Designing a nanobody against a BFD-like [2Fe-2S]-binding domain protein

The target is a BFD-like [2Fe-2S]-binding domain-containing protein from a Candidatus Rokubacteria bacterium.

Target sequence: MSRTIDAEARRIPLVRIPGGPMPSRDAALIEDLLEGAPLCANCIVRGTGMQQRRLNEALPDLIGALRIASELGACGACLKQTVVHRLAPAA

Starting nanobody, numbered sequentially rather than by an antibody scheme: QVQLQESGGGLVQPGGSLRLSCAASGRTSGIYSWSWFRQAPGKEREFVAVAVFVLGLTFYADSVQGRFTVSRDDAKNTVYLQMNSLKPEDTAVYYCAIEREEEDGPFYDYWGQGTQVTVSA

This is the structural model for those sequences.
């Protein structure tokens, strides 16, 4: 059990103080990837290498925790107009 | 190895309703999203609606918002597009599409053959 985290650091995964909630590894990987641009689910899969099952577990958690938002838009990697995911503003 | 079949198209008067169905068969595991598109003669294919059921997300084109609804049968690989308050501008061939994961990771798009909807007085 460990951690203290600078939640403001854009280039560093979140690390929580001991006894606080721990972000999942999959969620942290997705958030790190999304720092670059909004992405569709396919480009999140390609960028992280995770299987669809893991994506399907991590994305709902991130949405429910308000860490990402979802919208129609252009994917920042493949340019497809589709559902894209982005880091939530103002955190 | 996944096949999509649209059905439910037809001729309807303005203000009427239709329900389109899209049934997936074959290799149906790994479906991530369900979408509807439409194409009127001489126009580009345009987005109508998308559902990502595992995320609880649905989005609609502005032109159909409040009139069209995507739903599914929980026990089936079938998605519906309920179209209410139809207008002549809704006349088009309607296509179902999915994003589906192949075993080696990336999602691929698969399309149905389309069903004609005609809204005419």
């Amino acid at each position: 059990m460990s951690r203290t985290i600078d939640a403001e650091a854009r280039r560093i995964p979140l690390v929580r103080i001991p006894g606080g909630p721990m972000p999942s590894r999959d969620a942290a990987l997705i958030e790190d990837l999304l720092e670059g641009a909004p992405l569709c689910a396919n480009c999140i899969v390609r960028g992280t290498g995770m299987q669809q099952r893991r994506l399907n577990e991590a994305l709902p958690d991130l949405i429910g925790a308000l860490r990402i938002a979802s919208e129609l838009g252009a994917c920042g990697a493949c340019l497809k107009q589709t559902v894209v995911h982005r880091l939530a503003p103002a955190a | 190895q996944v096949q999509l079949q649209e059905s439910g198209g037809g001729l309807v008067q303005p203000g009427g309703s239709l329900r389109l169905s899209c049934a997936a068969s074959g290799r149906t595991s790994g479906i991530y999203s369900w979408s509807w598109f439409r194409q009127a003669p001489g126009k580009e294919r345009e987005f109508v609606a998308v559902a990502v059921f595992v995320l609880g997300l649905t989005f609609y084109a502005d032109s159909v918002q409040g009139r069209f609804t995507v739903s599914r049968d929980d026990a089936k690989n079938t998605v519906y597009l309920q179209m209410n308050s139809l207008k002549p501008e809704d006349t088009a061939v309607y296509y179902c599409a999915i994003e589906r994961e192949e075993e080696d990771g990336p999602f691929y798009d698969y399309w149905g053959q389309g069903t004609q909807v005609t809204v005419s007085a």

All structures here are computer models, and every effect on binding is predicted from them rather than measured.

What happens when the binder's Gly30 is changed to Glu and Phe59 to Trp? The variant scores above the starting design and becomes the parent sequence. In CDR1, residue 30 keeps its backbone hydrogen bond to target Gln52, which binder Tyr32 now also touches. In CDR2, Trp59 lies against target Ser70, Leu72 and Val83, as Phe did, though no longer against Glu71. The broader ring may cover this partly hydrophobic patch better, but neither substitution can be credited separately.

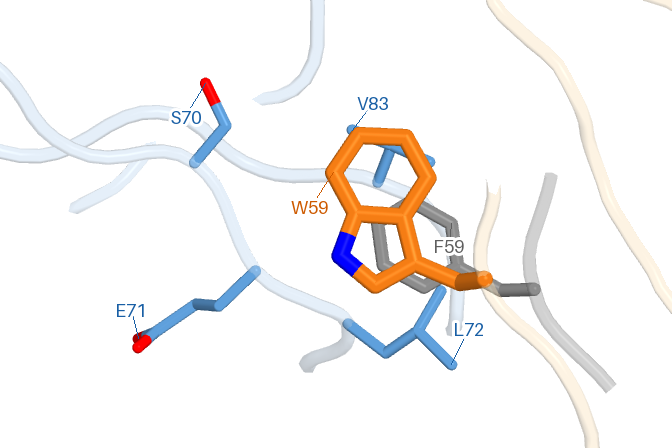
Phe59 to Trp beside target Ser70, Glu71, Leu72 and Val83, with the old side chain gray, the new one orange and target residues blue. These views use one predicted model apiece and draw its polar contacts as dashes; the description keeps to bonds found in a majority of the models.

How does the binder fare with Val54 to Met and Leu55 to Gly, both in CDR2? It scores far below the parent sequence, and no reliable binding arrangement emerges. Val54 rested on target Asn56, while binder Leu55 nestled against Leu59, Pro60 and Ile63 of the same target helix. Glycine has no side chain to cover that nonpolar surface, a plausible cost, although the longer Met could also be responsible.

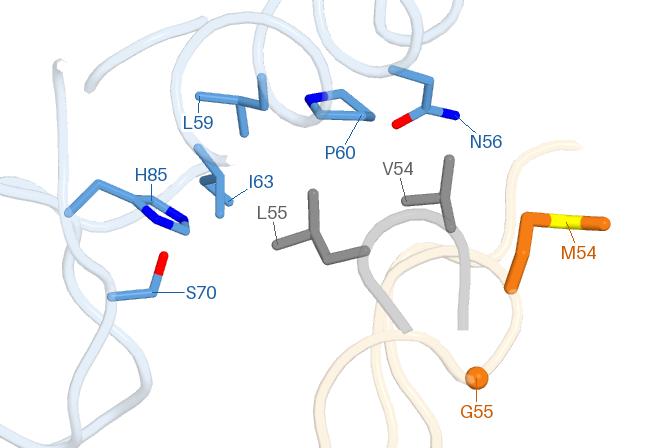
Leu55 to Gly and Val54 to Met, laid onto the parent's pose near target Asn56, Leu59, Pro60 and Ile63.

What follows from Tyr32 to Ile in CDR1 with Asp109 to Glu in CDR3? The variant underperforms badly in silico and cannot be placed on the target with confidence. Tyr32 lay against target Ala41 and Gln52, and Asp109 formed a salt bridge with target Lys80. Ile gives up the flat aromatic face, while Glu keeps the charge but holds it farther out. Either might upset the fit.

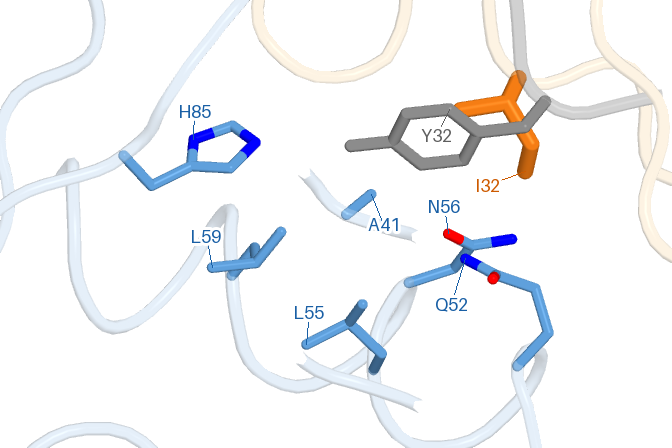
Tyr32 to Ile, with target Ala41, Gln52, Leu55 and Leu59.

And if Tyr32 goes to Trp, with nothing else changed? This variant outperforms the parent sequence in silico and takes its place. Trp32 retains the contacts with target Ala41 and Gln52 and also reaches target Leu55 and Leu59. The larger ring system probably buries more of this hydrophobic helical surface. Elsewhere, binder Trp59 picks up a contact with target Glu71.

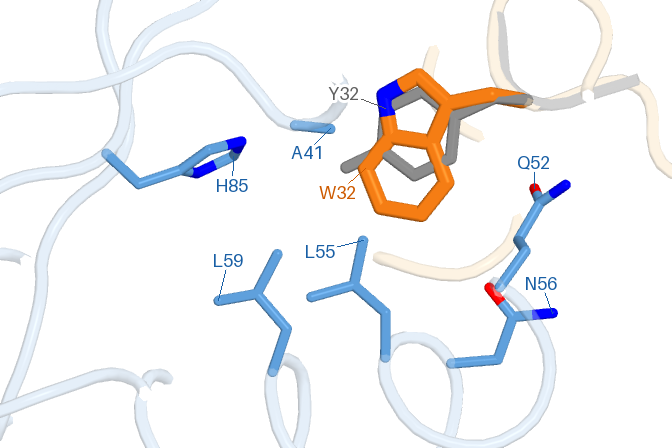
Tyr32 to Trp, superimposed beside target Ala41, Gln52, Leu55 and Leu59.

What is the effect of binder Leu55 to Lys plus Phe107 to Val? The variant falls far below the parent sequence, with no dependable model of the complex. Phe107, in CDR3, spread across target Ala41, Asn42, Val45 and Gln52, an area that Val is probably too small to cover. Lys, meanwhile, brings a charge to a position that faced the target's nonpolar Leu59, Pro60 and Ile63. The two possible costs cannot be separated.

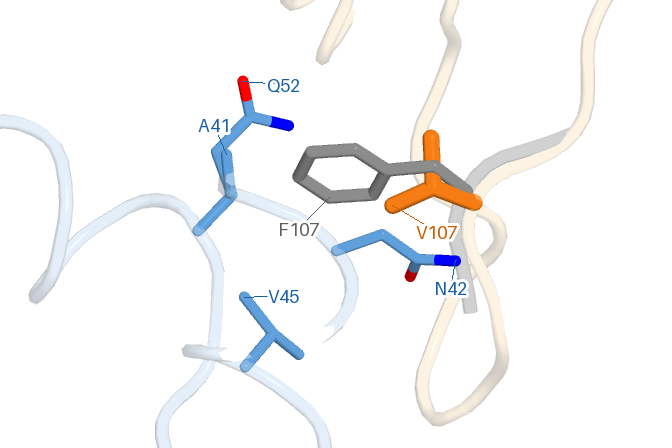
Phe107 to Val, laid onto the parent's pose by target Ala41, Asn42, Val45 and Gln52.

Where do Glu30 to Leu and Leu57 to Val leave the binder? It scores below the parent sequence. Glu30 by now hydrogen bonds to target Gln52 through both backbone and side chain, and Leu can keep only the backbone bond. In CDR2, Leu57 just grazed target Ile63 and Ser70, and the shorter Val makes no consistent contact. Whether either small loss causes the decline is unclear.

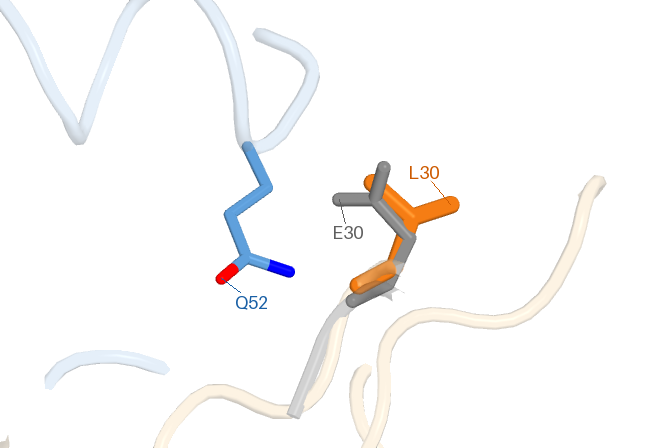
Glu30 to Leu next to target Gln52.

How does Trp32 to Leu perform alongside Ala97 to Ile? It underperforms by a wide margin in silico, and the binder's position becomes uncertain. Leu is hydrophobic, but probably cannot span target Ala41, Gln52, Leu55 and Leu59 as Trp did. Ala97, at the base of CDR3, sat against target Arg3, where a bulkier, branched Ile might also cause crowding.

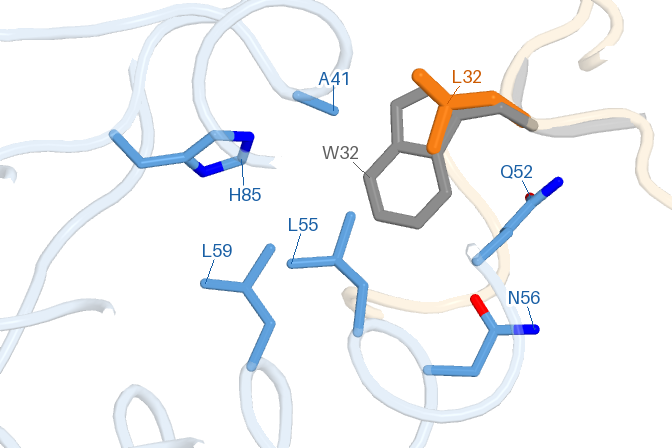
Trp32 to Leu, laid onto the parent's pose near target Ala41, Gln52, Leu55 and Leu59.

What does Leu57 to Trp do by itself? The result lies far below the parent sequence, and no convincing complex is predicted. Leu57 only brushed target Ile63 and Ser70, so lost contacts explain little. More likely, a large, rigid ring does not fit at this edge of the interface or disturbs CDR2. A light contact need not mean there is room to spare.

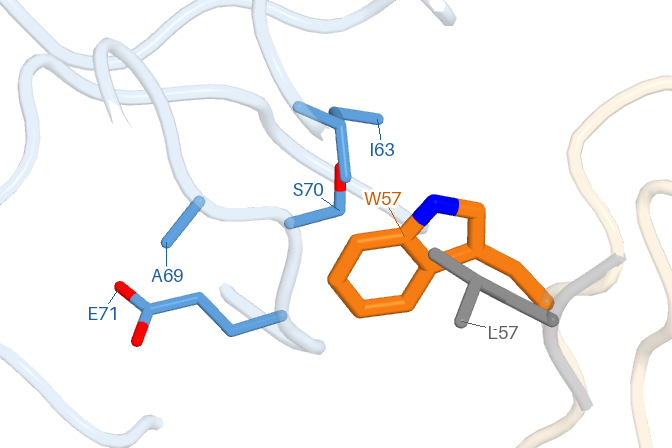
Leu57 to Trp, laid onto the parent's pose beside target Ile63, Ala69, Ser70 and Glu71.

What comes of pairing Trp32 to Gln with Val54 to Ile? This variant scores far below the parent sequence and has no trustworthy placement. Gln offers a polar amide where the ring covered target Ala41, Leu55 and Leu59, presumably a poor match. Ile adds only one carbon to the side chain touching target Asn56, but it cannot be assumed harmless.

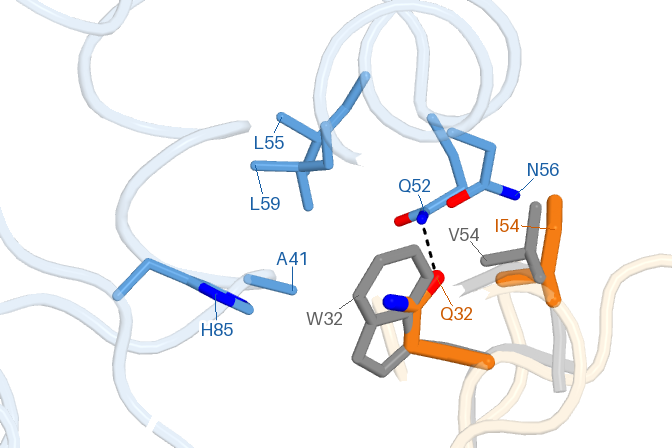
Trp32 to Gln and Val54 to Ile, with target Ala41, Gln52, Leu55, Asn56 and Leu59.

How do Val54 to Tyr and Gly105 to Met compare with the parent sequence? Together they underperform severely in silico, leaving the docking unresolved. Tyr puts a large ring where compact Val met target Asn56. Gly105, in CDR3, made only a glancing contact with target Val45, but glycine allows backbone shapes that Met does not. Crowding and an altered loop are both possible.

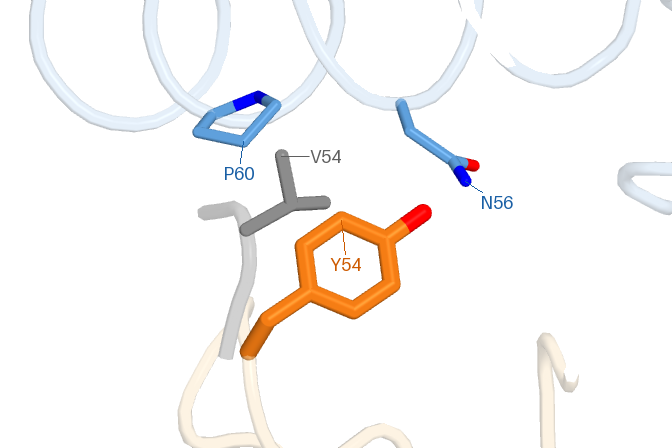
Val54 to Tyr near target Asn56 and Pro60.

What if Leu57 becomes Pro and Phe107 becomes Tyr? The variant scores far below the parent sequence, without a credible bound structure. Proline restricts the backbone and removes its hydrogen bond donor, which could distort CDR2 near target Ile63 and Ser70. Tyr adds a hydroxyl to the ring that met target Ala41, Asn42, Val45 and Gln52. This pair alone cannot show which matters.

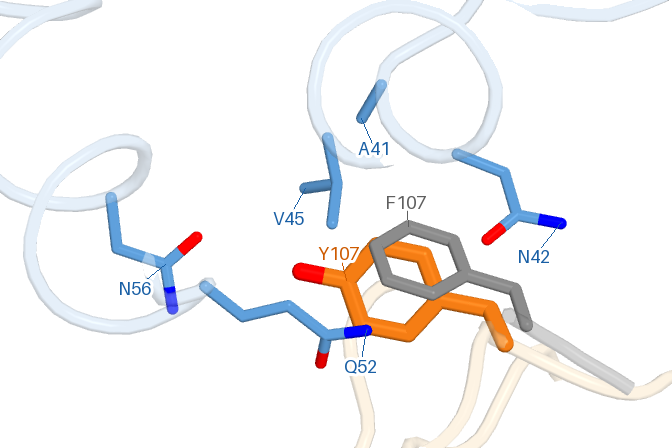
Phe107 to Tyr among target Ala41, Asn42, Val45, Gln52 and Asn56.

What is the result of Ile98 to Trp in CDR3? It underperforms the parent sequence heavily in silico. Ile98 scarcely reached target Arg3, Trp makes no lasting target contact, and binder Glu30 loses its side-chain hydrogen bond to target Gln52. These changes seem too small for so large a drop, so the bulky ring may be disturbing the nanobody's own packing.

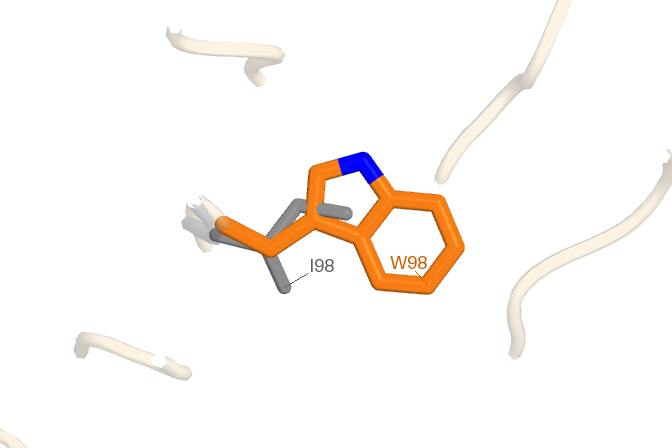
Ile98 to Trp, with no target residue close enough to be drawn.

How does Phe107 to Tyr fare alone? It scores far below the parent sequence. Tyr still contacts target Ala41, Asn42, Val45 and Gln52 and keeps the backbone hydrogen bond to Asn42. However, the binder shifts, and its Glu30 side chain loses the bond to target Gln52. The hydroxyl gains no hydrogen bond with the target and may be awkward to bury. This substitution could by itself account for the poor showing of its pairing with Pro57.

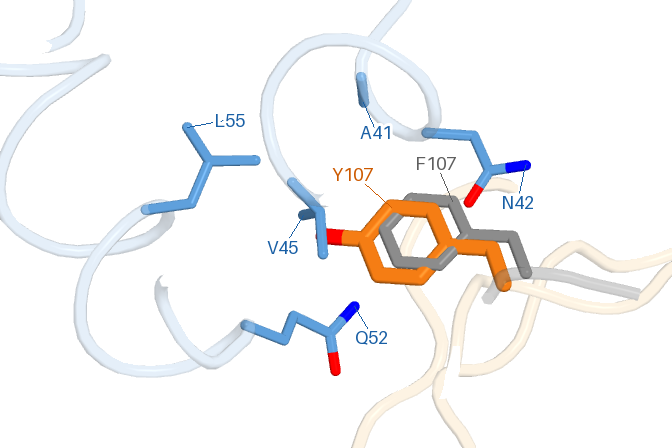
Phe107 to Tyr with target Ala41, Asn42, Val45, Gln52 and Leu55.

What about Gly105 to Thr with Phe107 to Leu? The pair underperforms greatly in silico. Leu107 keeps its packing and backbone bond with target Asn42 but loses Ala41, Val45 and Gln52, and Thr105 has no stable contact. The binder moves, bringing its Pro106 against target Asn42 while its Glu30 and Trp32 let go of target Gln52. Leu seems unable to fill the ring's place, though losing the glycine may contribute.

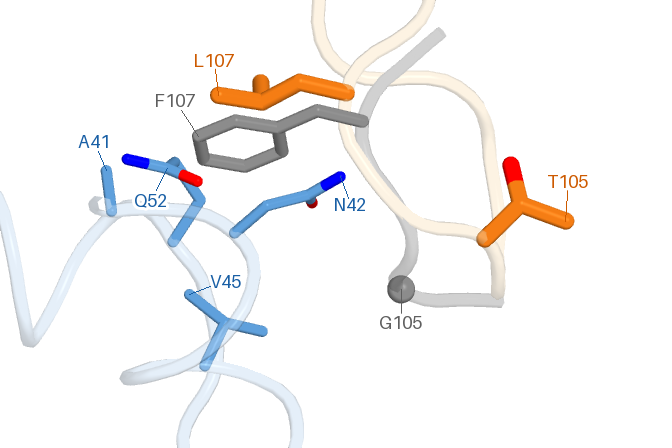
Phe107 to Leu and Gly105 to Thr beside target Ala41, Asn42, Val45 and Gln52.

What does the single substitution Val54 to Leu bring? The variant lands far below the parent sequence. Leu keeps the contact with target Asn56 and adds Pro60, yet binder Glu30 loses both hydrogen bonds to target Gln52, and Trp32 loses touch with it too. A larger side chain here may push CDR1 out of place, which would also fit the variants carrying Met, Ile or Tyr at this position.

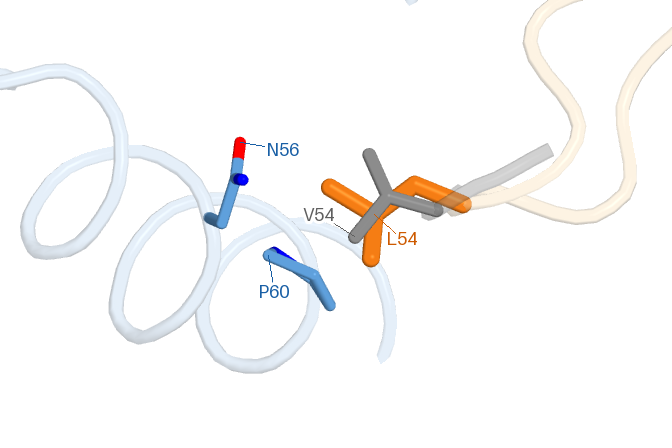
Val54 to Leu against target Asn56 and Pro60.

How does the binder respond to Glu30 to Gly and Glu101 to Ser? It scores above the parent sequence, and both substitutions are carried forward. Gly30, the original residue, keeps the backbone bond to target Gln52, so the side-chain bond appears dispensable here. Ser101, in CDR3, still touches Gln52 but gives up Glu's hydrogen bond to its backbone, and Trp32 loses its Gln52 contact. In exchange, binder Asp104 packs against target Gln51 and hydrogen bonds to the backbones of Gln52 and Arg53. Removing two acidic side chains may let Asp104 settle there, though neither substitution is tested alone.

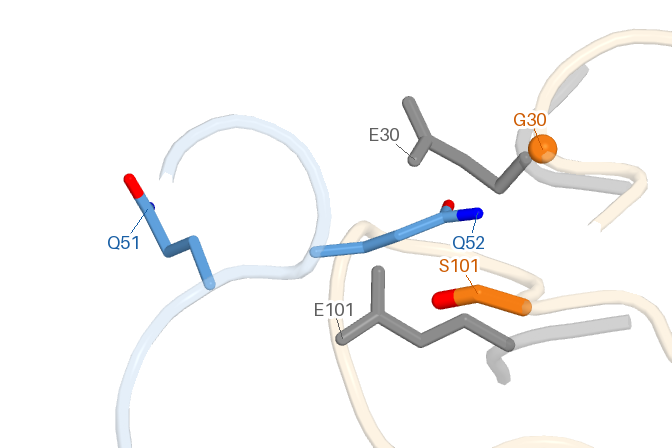
Glu101 to Ser and Glu30 to Gly near target Gln51 and Gln52.

What happens with Ile31 to Leu in CDR1? This variant underperforms the parent sequence in silico. Both side chains only skim target Gln52, but the binder shifts. Its Asp104 gains packing with Gln52, while target Arg3 loses a hydrogen bond from binder Ser35, packing from Phe37 and a salt bridge from Glu99. The effect seems indirect, perhaps arising from the way side-chain branching shapes the loop.

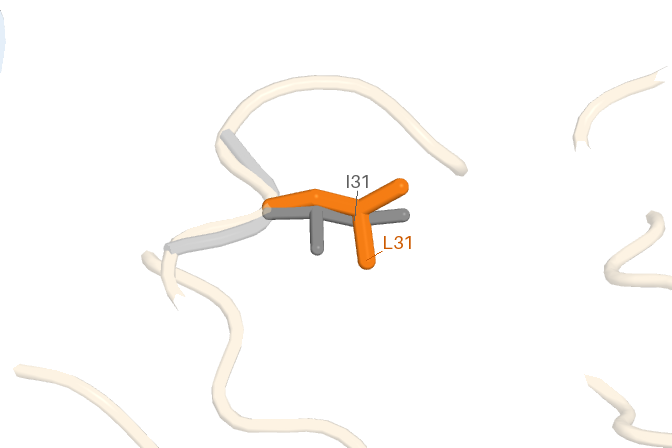
Ile31 to Leu, with no target residue near enough to appear.

How do Leu57 to Met and Asp104 to Glu turn out? They score about level with the parent sequence, which is retained. Leu57 now touches target Arg11, whereas flexible Met meets Ile63. Glu104 preserves Asp's contacts, including a salt bridge to target Arg53, and adds a hydrogen bond to the Gln52 backbone. The binder shifts, its Ser35, Phe37 and Glu99 release target Arg3, and Glu99 pairs with target Lys80 instead. Gains and losses may cancel, and losing these Arg3 contacts evidently does not always bring a decline.

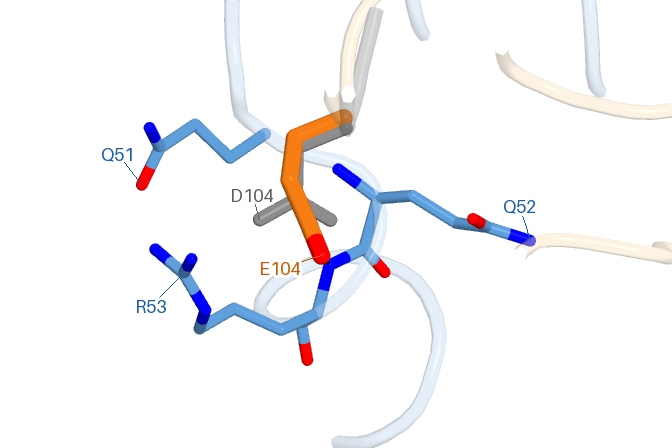
Asp104 to Glu with target Gln51, Gln52 and Arg53.

The best design overall carries Tyr32 to Trp, Phe59 to Trp and Glu101 to Ser, with Gly30 restored. It scores far above the starting nanobody, and its interface is predicted with confidence.

Final sequence: QVQLQESGGGLVQPGGSLRLSCAASGRTSGIWSWSWFRQAPGKEREFVAVAVFVLGLTWYADSVQGRFTVSRDDAKNTVYLQMNSLKPEDTAVYYCAIERSEEDGPFYDYWGQGTQVTVSA

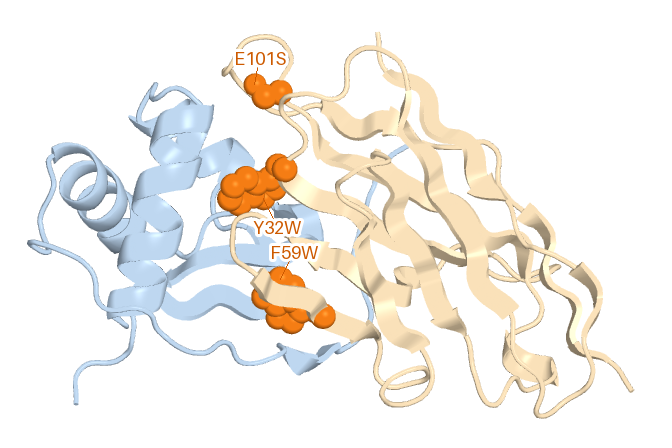
The whole final complex, with the target pale blue, the binder pale orange and the side chains that differ from the start as orange spheres.

What, then, does this target want from a binder? The predictions favor well-fitted aromatic side chains on its hydrophobic patches. The clearest cases are binder Trp32, over target Ala41, Leu55 and Leu59, and binder Phe107, against target Ala41, Asn42, Val45 and Gln52. Paired substitutions give weaker support for binder Trp59, over target Leu72 and Val83, and for nonpolar binder Leu55, against target Leu59, Pro60 and Ile63.

Around these, the models favor compact Val54 in the binder, small residues at 30 and 101, and an acidic side chain at 104 facing target Arg53. Binder Glu99 and Asp109 form salt bridges with target Arg3, and Asp109 another with Lys80. Framework residues, including Phe37, Phe47 and Trp111, also meet the target's N-terminal stretch, though none is varied.

The predictions argue against enlarging binder residue 54, placing Trp at 57 or 98, swapping Ile31 for Leu, or adding even a hydroxyl to Phe107. Variants that lose the aromatic ring at 32 or 107, or replace Gly105, also fare poorly, though always alongside another substitution. Extra bulk is favored only where there appears to be hydrophobic surface to cover and room to cover it.